# Editing a minibinder against ribosome-binding factor A

The binder covered two neighboring patches of ribosome-binding factor A from an unclassified Spirochaetota bacterium. One was the largely hydrophobic face of the target's C-terminal helix. The other combined a more polar helix near the N-terminus with a loop and a strand.

Target sequence: MSEVRQKRVESLIREHVAALIHSQTIKDPRVLPLAVVTQVAASNDLKHAKVFISCYDAALRAHCVEALNHAAGFVQREIAGGLRLRFVPRLTFVEDSSIEQGFRIAQKLREISKE

The starting minibinder had 69 residues and met this surface with two helices.

Starting sequence: HPPSLNELVILALLGIARDSLDVYERFRRVARRRGRRVSPEEFELAEELFDFAENLRRNMSEDLAVVRR

Here is the predicted structure of the unmutated complex.
Amino acid sequence: MSEVRQKRVESLIREHVAALIHSQTIKDPRVLPLAVVTQVAASNDLKHAKVFISCYDAALRAHCVEALNHAAGFVQREIAGGLRLRFVPRLTFVEDSSIEQGFRIAQKLREISKE
Amino acid sequence: HPPSLNELVILALLGIARDSLDVYERFRRVARRRGRRVSPEEFELAEELFDFAENLRRNMSEDLAVVRR
């Protein structure tokens, strides 16, 4: 199933990119250790993958995404050795607001459930 | 590379995931008691929170294991 392979590639990319961010291997100070990879969406042909980046501060998130896109070739090369793929997908980093949206949803539900 | 700052960040995010799951469970308990007074939109938001929290918990648990190697 190509969907099973696609999901496996997405999971591997998430794991390896997250490790690079947390290890501070990317030497741009805008890539903060607080940034997380929330999702990876690979194309059906596995030539491209979008990597969703979240951070609590929207401005810091935007700067982090810009830095990651600037370093995208470096990131691709770094994870190529850890992946069993003949061709590692080209990476595009995009902003994700799921953590701040989660906070807003939690606040709303907390008020509804107030005890 | 020192994992101490990264570990603290990951642990904080795991705490957010746990707190979000607690909020979800409380909402479910209240919704069960108040069924007709809880809108479909509120149920949908709760499902969104659950998916967010479970995904965050799973991913951060993976990251924690990597950092602690």
């Amino acid at each position: 199933m190509s969907e099973v392979r696609q999901k496996r590639v997405e999971s591997l990319i998430r794991e390896h990119v997250a490790a690079l961010i947390h290890s501070q291997t990317i030497k741009d100070p805008r890539v903060l250790p607080l940034a997380v990879v929330t999702q990876v969406a690979a194309s059906n042909d596995l030539k491209h993958a979008k990597v969703f980046i979240s951070c609590y501060d929207a401005a810091l998130r935007a700067h982090c995404v810009e830095a990651l896109n600037h370093a995208a070739g470096f990131v691709q090369r770094e994870i190529a050795g850890g992946l069993r793929l003949r061709f590692v997908p080209r990476l595009t980093f995009v902003e994700d607001s799921s953590i701040e949206q989660g906070f807003r949803i939690a606040q709303k539900l907390r008020e509804i459930s107030k005890e | 590379h020192p994992p101490s700052l990264n570990e603290l960040v990951i642990l904080a995010l795991l705490g957010i995931a746990r707190d979000s799951l607690d909020v979800y469970e409380r909402f479910r308990r209240v919704a069960r008691r108040r069924g007709r007074r809880v809108s479909p939109e509120e149920f949908e938001l709760a499902e969104e929170l659950f998916d967010f929290a479970e995904n965050l918990r799973r991913n951060m648990s993976e990251d924690l294991a990597v950092v602690r190697r």

All structures and binding effects described here were computed, not measured. Each candidate made one or two edits to the binder, starting from the best design so far, and was compared with that design.

## 1. R26F

Binder R26, in the first helix, rested against target S113. Modeling suggested that, upon R26F, the binder lost much of its affinity. The candidate could not be placed reliably on the target, so no contacts explained the loss. The edit was dropped.

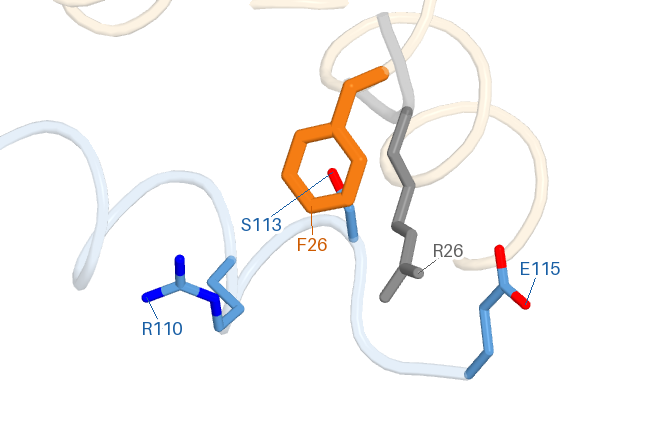
R26F laid onto the earlier design's pose, with the old side chain gray, the new one orange, and target R110, S113 and E115 blue. In every panel, a dashed line is a polar contact in that particular model; the text follows the consensus of the predictions, so the two can differ.

## 2. S20F and E62Q

Binder S20, in the first helix, had no lasting target contact, while E62, in the second, formed a salt bridge with target R14. The double mutant was predicted to bind more avidly than the starting design.

F20 lay against target G102, F103 and A106, and Q62 hydrogen-bonded to target R14 and touched E15. Glycine and alanine leave room on a helix face, which the ring plausibly filled, although neither edit was tested alone. Both were carried forward.

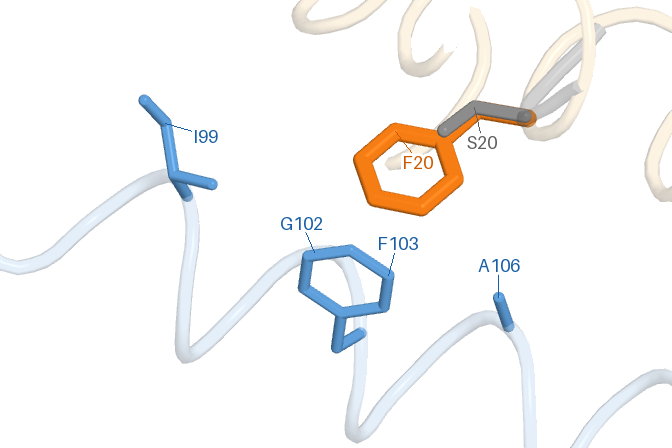
S20F beside target I99, G102, F103 and A106.

## 3. L5Y and R34V

At opposite ends of the binder's first helix, L5 touched target L34, and R34 hydrogen-bonded to the backbone of target I112, K114 and E115. With both edits present, the binder's hold was predicted to loosen.

Y5 still met target L34, but V34 made no stable contact. Either the lost hydrogen bonds or the bulkier tyrosine could have been responsible. Neither edit was kept.

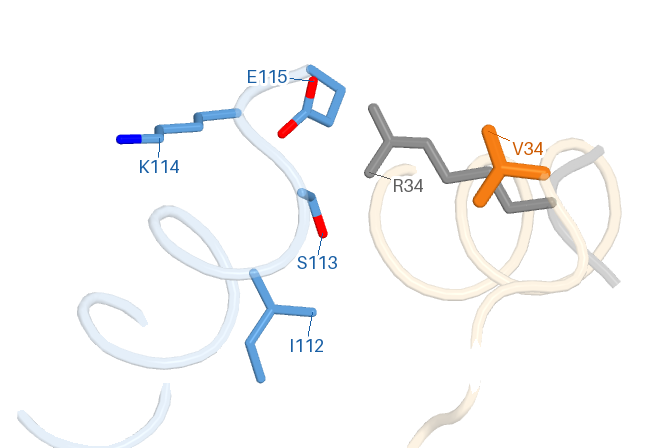
R34V with target I112, S113, K114 and E115.

## 4. F20I and L45Y

Binder F20 covered target G102, F103 and A106, and L45, in the second helix, touched target I105. By prediction, this variant bound far less strongly.

No dependable model of the complex emerged. Isoleucine may have failed to replace the broad ring, or tyrosine may have crowded the target helix, but these remained guesses. Both edits were discarded.

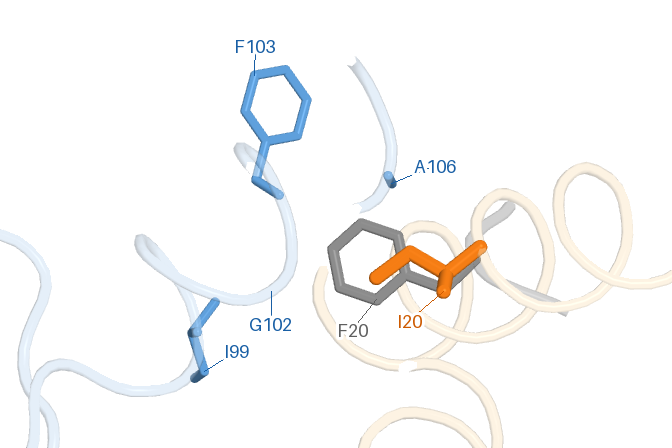
F20I near target I99, G102, F103 and A106.

## 5. L49W

Binder L49, in the second helix, sat among target G102, I105, A106 and L109. Modeling suggested that L49W cost the binder affinity.

W49 hydrogen-bonded to the backbone of target G102 and retained the other partners, but binder E48 lost touch with target I105. The large indole probably fitted this site less well, despite its new hydrogen bond. Leucine stayed.

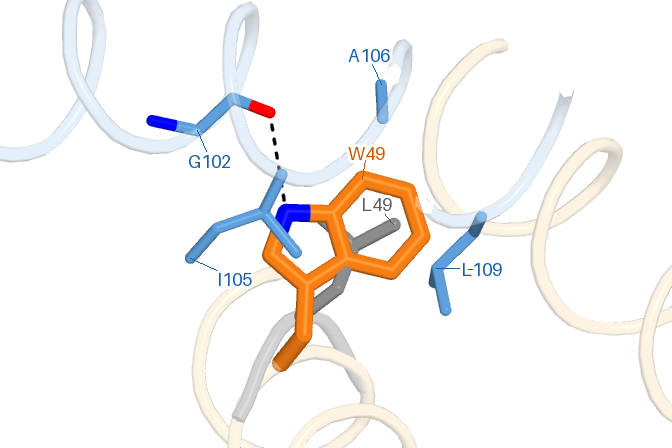
L49W among target G102, I105, A106 and L109.

## 6. V30I and L49V

Binder V30, in the first helix, touched target S113, while L49 occupied its site on the same target helix. This mutant was expected to bind less avidly than the best design so far.

I30 still met target S113, but V49 reached only target I105 and L109, giving up G102 and A106. Valine was plausibly too short, though V30I may have contributed. The pair was dropped.

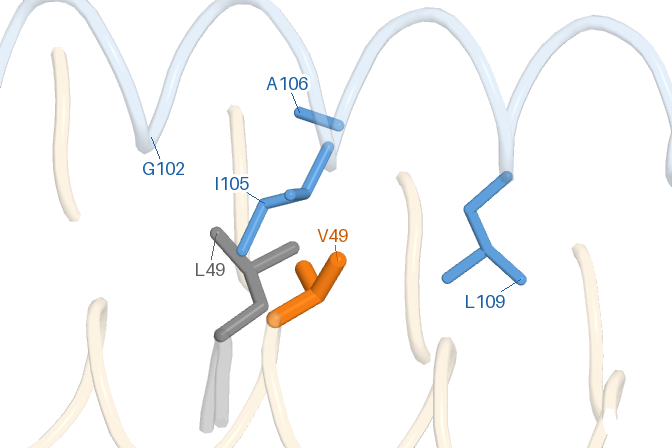
L49V facing target G102, I105, A106 and L109.

## 7. R34L

Binder R34 donated hydrogen bonds to the backbone at the target's C-terminus. With R34L in place, the binder's grip was predicted to stay about the same.

The leucine made no persistent target contact, so those bonds appeared dispensable, perhaps because exposed backbone is served equally well by water. This cast suspicion on L5Y in candidate 3, although valine also suits a helix less well than leucine. R34 was retained.

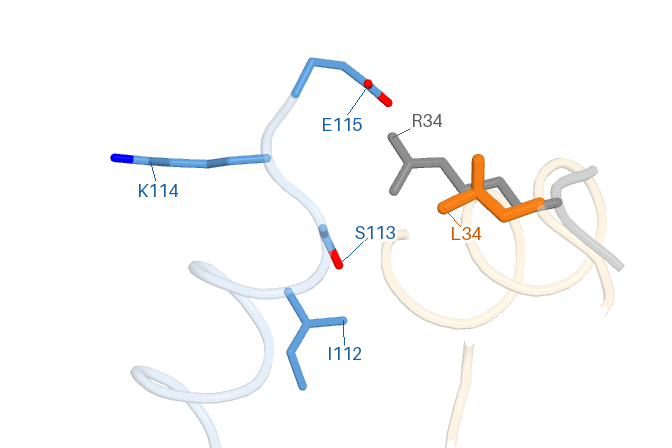
R34L with target I112, S113, K114 and E115.

## 8. L49I and Q62D

Binder L49 lay against the target's C-terminal helix, and Q62 engaged target R14 and E15. The modeled variant bound less strongly.

I49 kept target I105 and A106 but lost G102 and L109, while D62 only grazed target R14. Altered branching at one position and shorter reach at the other could each have mattered. Neither edit was adopted.

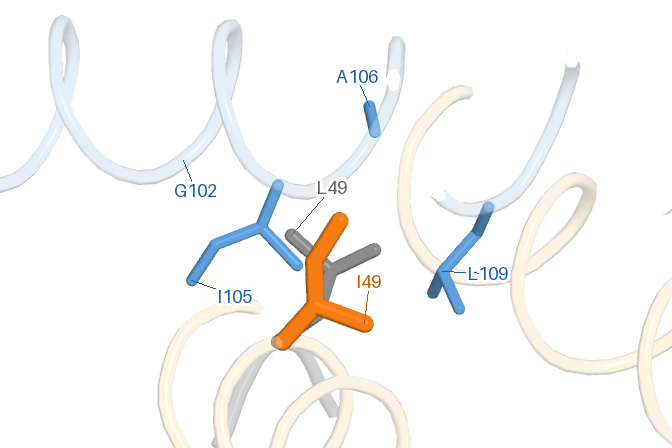
L49I among target G102, I105, A106 and L109.

## 9. E42W

Binder E42, early in the second helix, leaned on target I112. Modeling suggested that, upon E42W, the binder roughly retained its affinity.

W42 touched target K108 as well as I112, but extra contact at this end of the interface apparently added little. The edit was not kept.

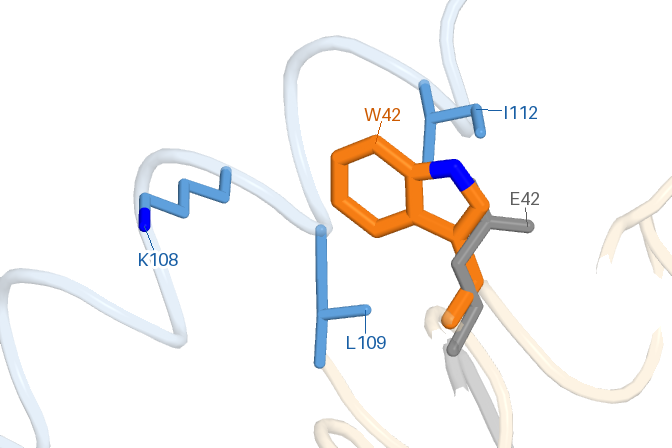
E42W beside target K108, L109 and I112.

## 10. L45E and V66I

Binder L45 touched target I105, and V66, late in the second helix, scarcely reached target A19. The double mutant was predicted to bind more avidly than the best design so far.

E45 formed a salt bridge with target K108, and I66 settled onto target A19. Binder D19 also paired with target R110, while binder L49 lost target L109. Charge pairing and longer hydrophobic reach were both plausible contributors, and the edits were carried forward together.

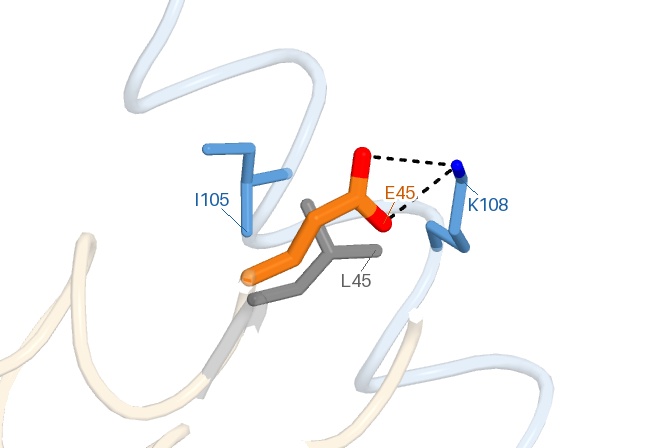
L45E with target I105 and K108.

## 11. M60R

Binder M60, in the second helix, rested on V36 of the target's strand. With M60R present, the binder's hold was predicted to loosen greatly.

R60 kept that contact and hydrogen-bonded to the backbone of target V37, but brought positive charge close to target R14. Binder N59 lost hydrogen bonds to target R14 and T38, and binder D63 lost its bond to target H22. Repulsion probably disrupted this polar network. Methionine stayed.

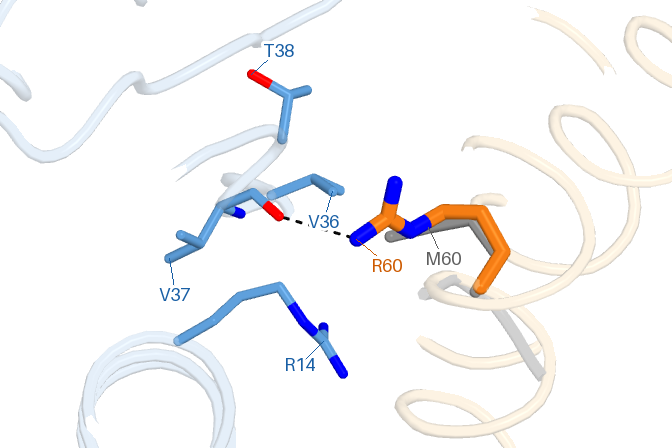
M60R near target R14, V36, V37 and T38.

## 12. R26Y and R36V

Binder R26 touched target S113, and R36, in the loop between the binder's helices, touched target I112. This variant was computed to bind about as strongly.

Y26 maintained the contact with target S113, while the new valine had no regular partner. Since tyrosine was tolerated here, an aromatic ring alone could not explain the R26F result. Neither edit was kept.

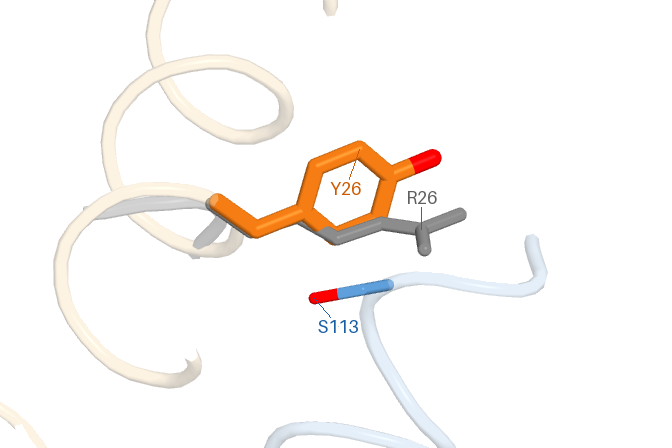
R26Y beside target S113.

## 13. L5R and N59A

Binder L5 touched target L34. N59, in the binder's second helix, hydrogen-bonded to target R14 through both side chain and backbone, and also to the backbone of target T38. Modeling suggested that these edits left affinity about unchanged.

R5 only brushed target L34. A59 lost the side-chain bonds but kept its backbone bond and packing with target R14, which may have been the more useful interactions. The edits were set aside.

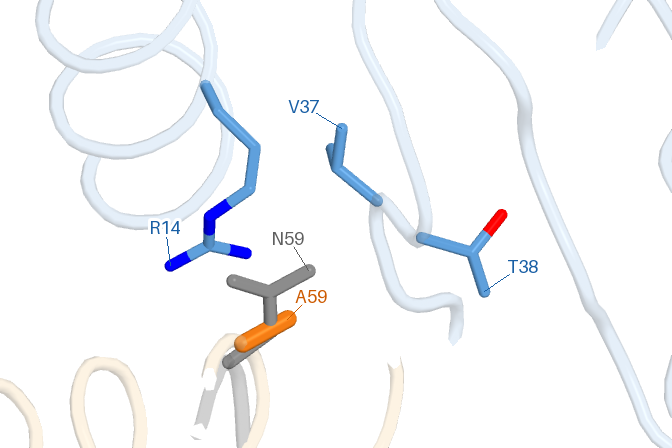
N59A with target R14, V37 and T38.

## 14. E42A

Binder E42 still leaned on target I112. The E42A mutant was expected to bind much as the best design so far did.

A42 hardly reached target L109 and I112. Together with E42W, this suggested that side-chain size mattered little here. E42 remained.

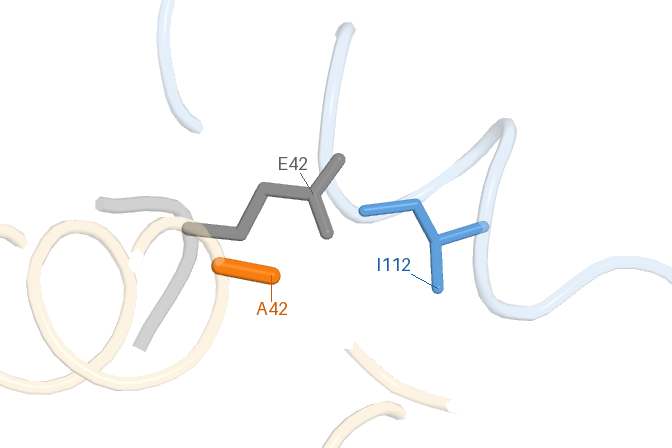
E42A near target I112.

## 15. Q62N and D63T

Binder Q62 hydrogen-bonded to target R14 and E15. Its neighbor D63 formed a salt bridge with target R14 and a hydrogen bond with target H22. Given both edits, the binder's predicted hold loosened sharply.

All those bonds disappeared, leaving only glancing contacts. Shortening one side chain and removing the other's charge likely dismantled the network, though their shares could not be separated. Both edits were rejected.

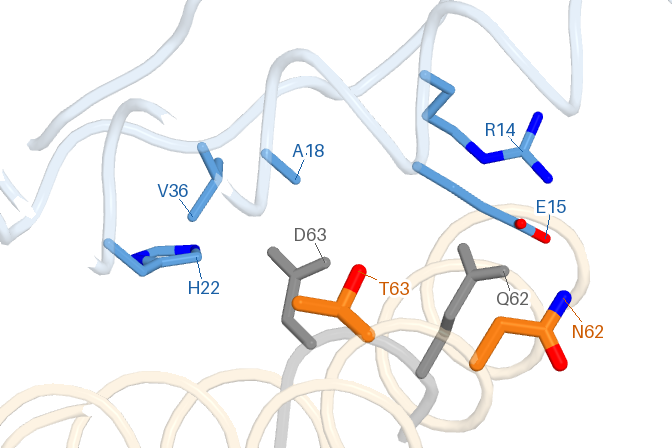
D63T and Q62N with target R14, E15, A18, H22 and V36.

## 16. L13I and Q62H

Binder L13, in the first helix, touched target V36, while Q62 bridged target R14 and E15. The variant was predicted to bind less strongly.

I13 still met target V36. H62 touched target E15 but made neither hydrogen bond, and binder N59 lost its bond to target T38. The rigid ring may have been a poor substitute for glutamine's flexible amide, although L13I could also have mattered. Neither edit was kept.

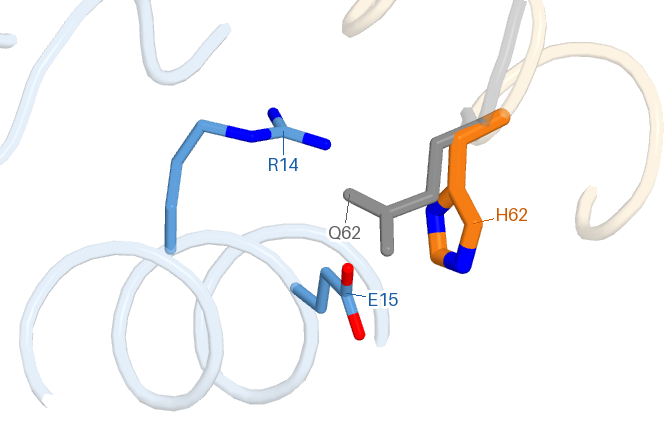
Q62H beside target R14 and E15.

## 17. R26E and N59Q

Binder R26 rested on target S113, and N59 linked target R14 and T38. Modeling suggested that, upon these edits, the binder lost affinity.

E26 scarcely reached target S113. Q59 retained the bond to target T38 but lost both bonds to R14, including the backbone bond that alanine had preserved. The longer side chain may have displaced the binder's backbone, or the charge reversal at position 26 may have hurt. The pair was dropped.

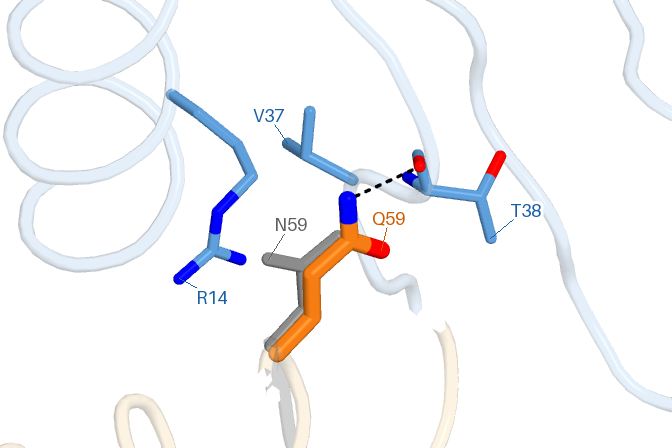
N59Q with target R14, V37 and T38.

## 18. N6V

Binder N6, early in the first helix, touched P33 in the target's loop at this stage. The N6V mutant was predicted to bind more avidly than the best design so far.

V6 nestled against target H22, P33 and L34. A compact nonpolar group probably suited these rings and the leucine better than an amide, which is costly to remove from water. This single edit was carried forward.

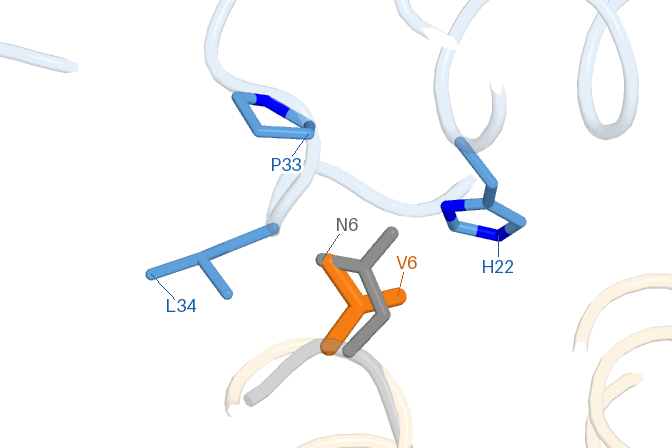
N6V among target H22, P33 and L34.

## 19. F52Y and D63Q

Binder F52, midway along the second helix, lay on target S98 and I99, while D63 bonded to target R14 and H22. With both edits present, the binder's hold was expected to loosen.

Y52 kept the same partners, but Q63 lost the salt bridge and hydrogen bond. As in candidate 15, losing aspartate was a likely cause, though it was never tested alone. Neither edit was adopted.

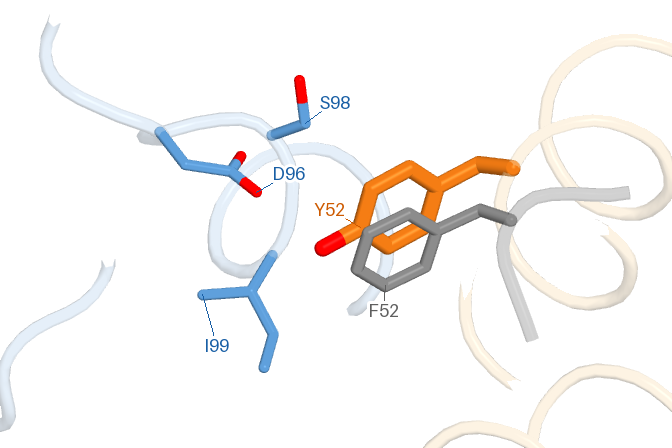
F52Y near target D96, S98 and I99.

## What this target wants from a binder

The best design overall was candidate 18, which carried N6V, S20F, L45E, E62Q and V66I and was predicted to bind far better than the starting design.

Final sequence: HPPSLVELVILALLGIARDFLDVYERFRRVARRRGRRVSPEEFEEAEELFDFAENLRRNMSQDLAIVRR

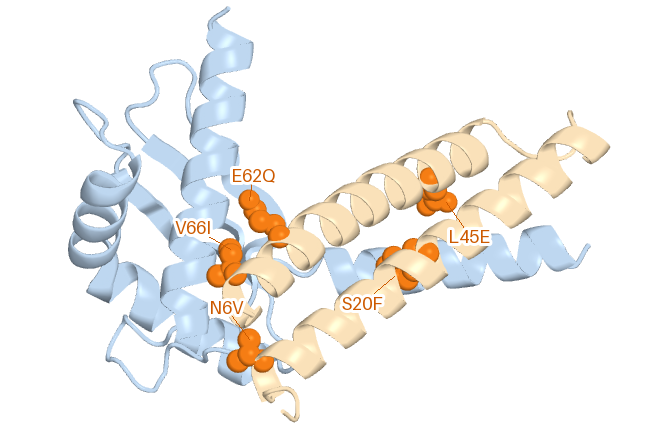
The final complex, with the target pale blue, the binder pale orange, and side chains that differ from the start as orange spheres.

Along the target's C-terminal helix, the predictions favored closely fitted hydrophobic side chains: phenylalanine at binder position 20, over target G102, F103 and A106, and leucine at binder position 49. Candidates with tryptophan, valine or isoleucine at 49 all fared worse, though only tryptophan was tested alone. Glutamate at binder position 45, opposite target K108, belonged to a favorable pair of edits.

Around target R14, E15 and H22, the predictions favored a polar network built from binder Q62 and D63 and the backbone at position 59. Nonpolar binder residues flanked it, with M60 on target V36, I66 on target A19, and V6 against target H22, P33 and L34. Only the gain from V6 was isolated.

Binder positions 34 and 42 tolerated substitution without benefit. The predictions argued against arginine at binder position 60 near target R14, against phenylalanine at binder position 26, and, less directly, against giving up the binder's ring at 20, long amide at 62 or negative charge at 63.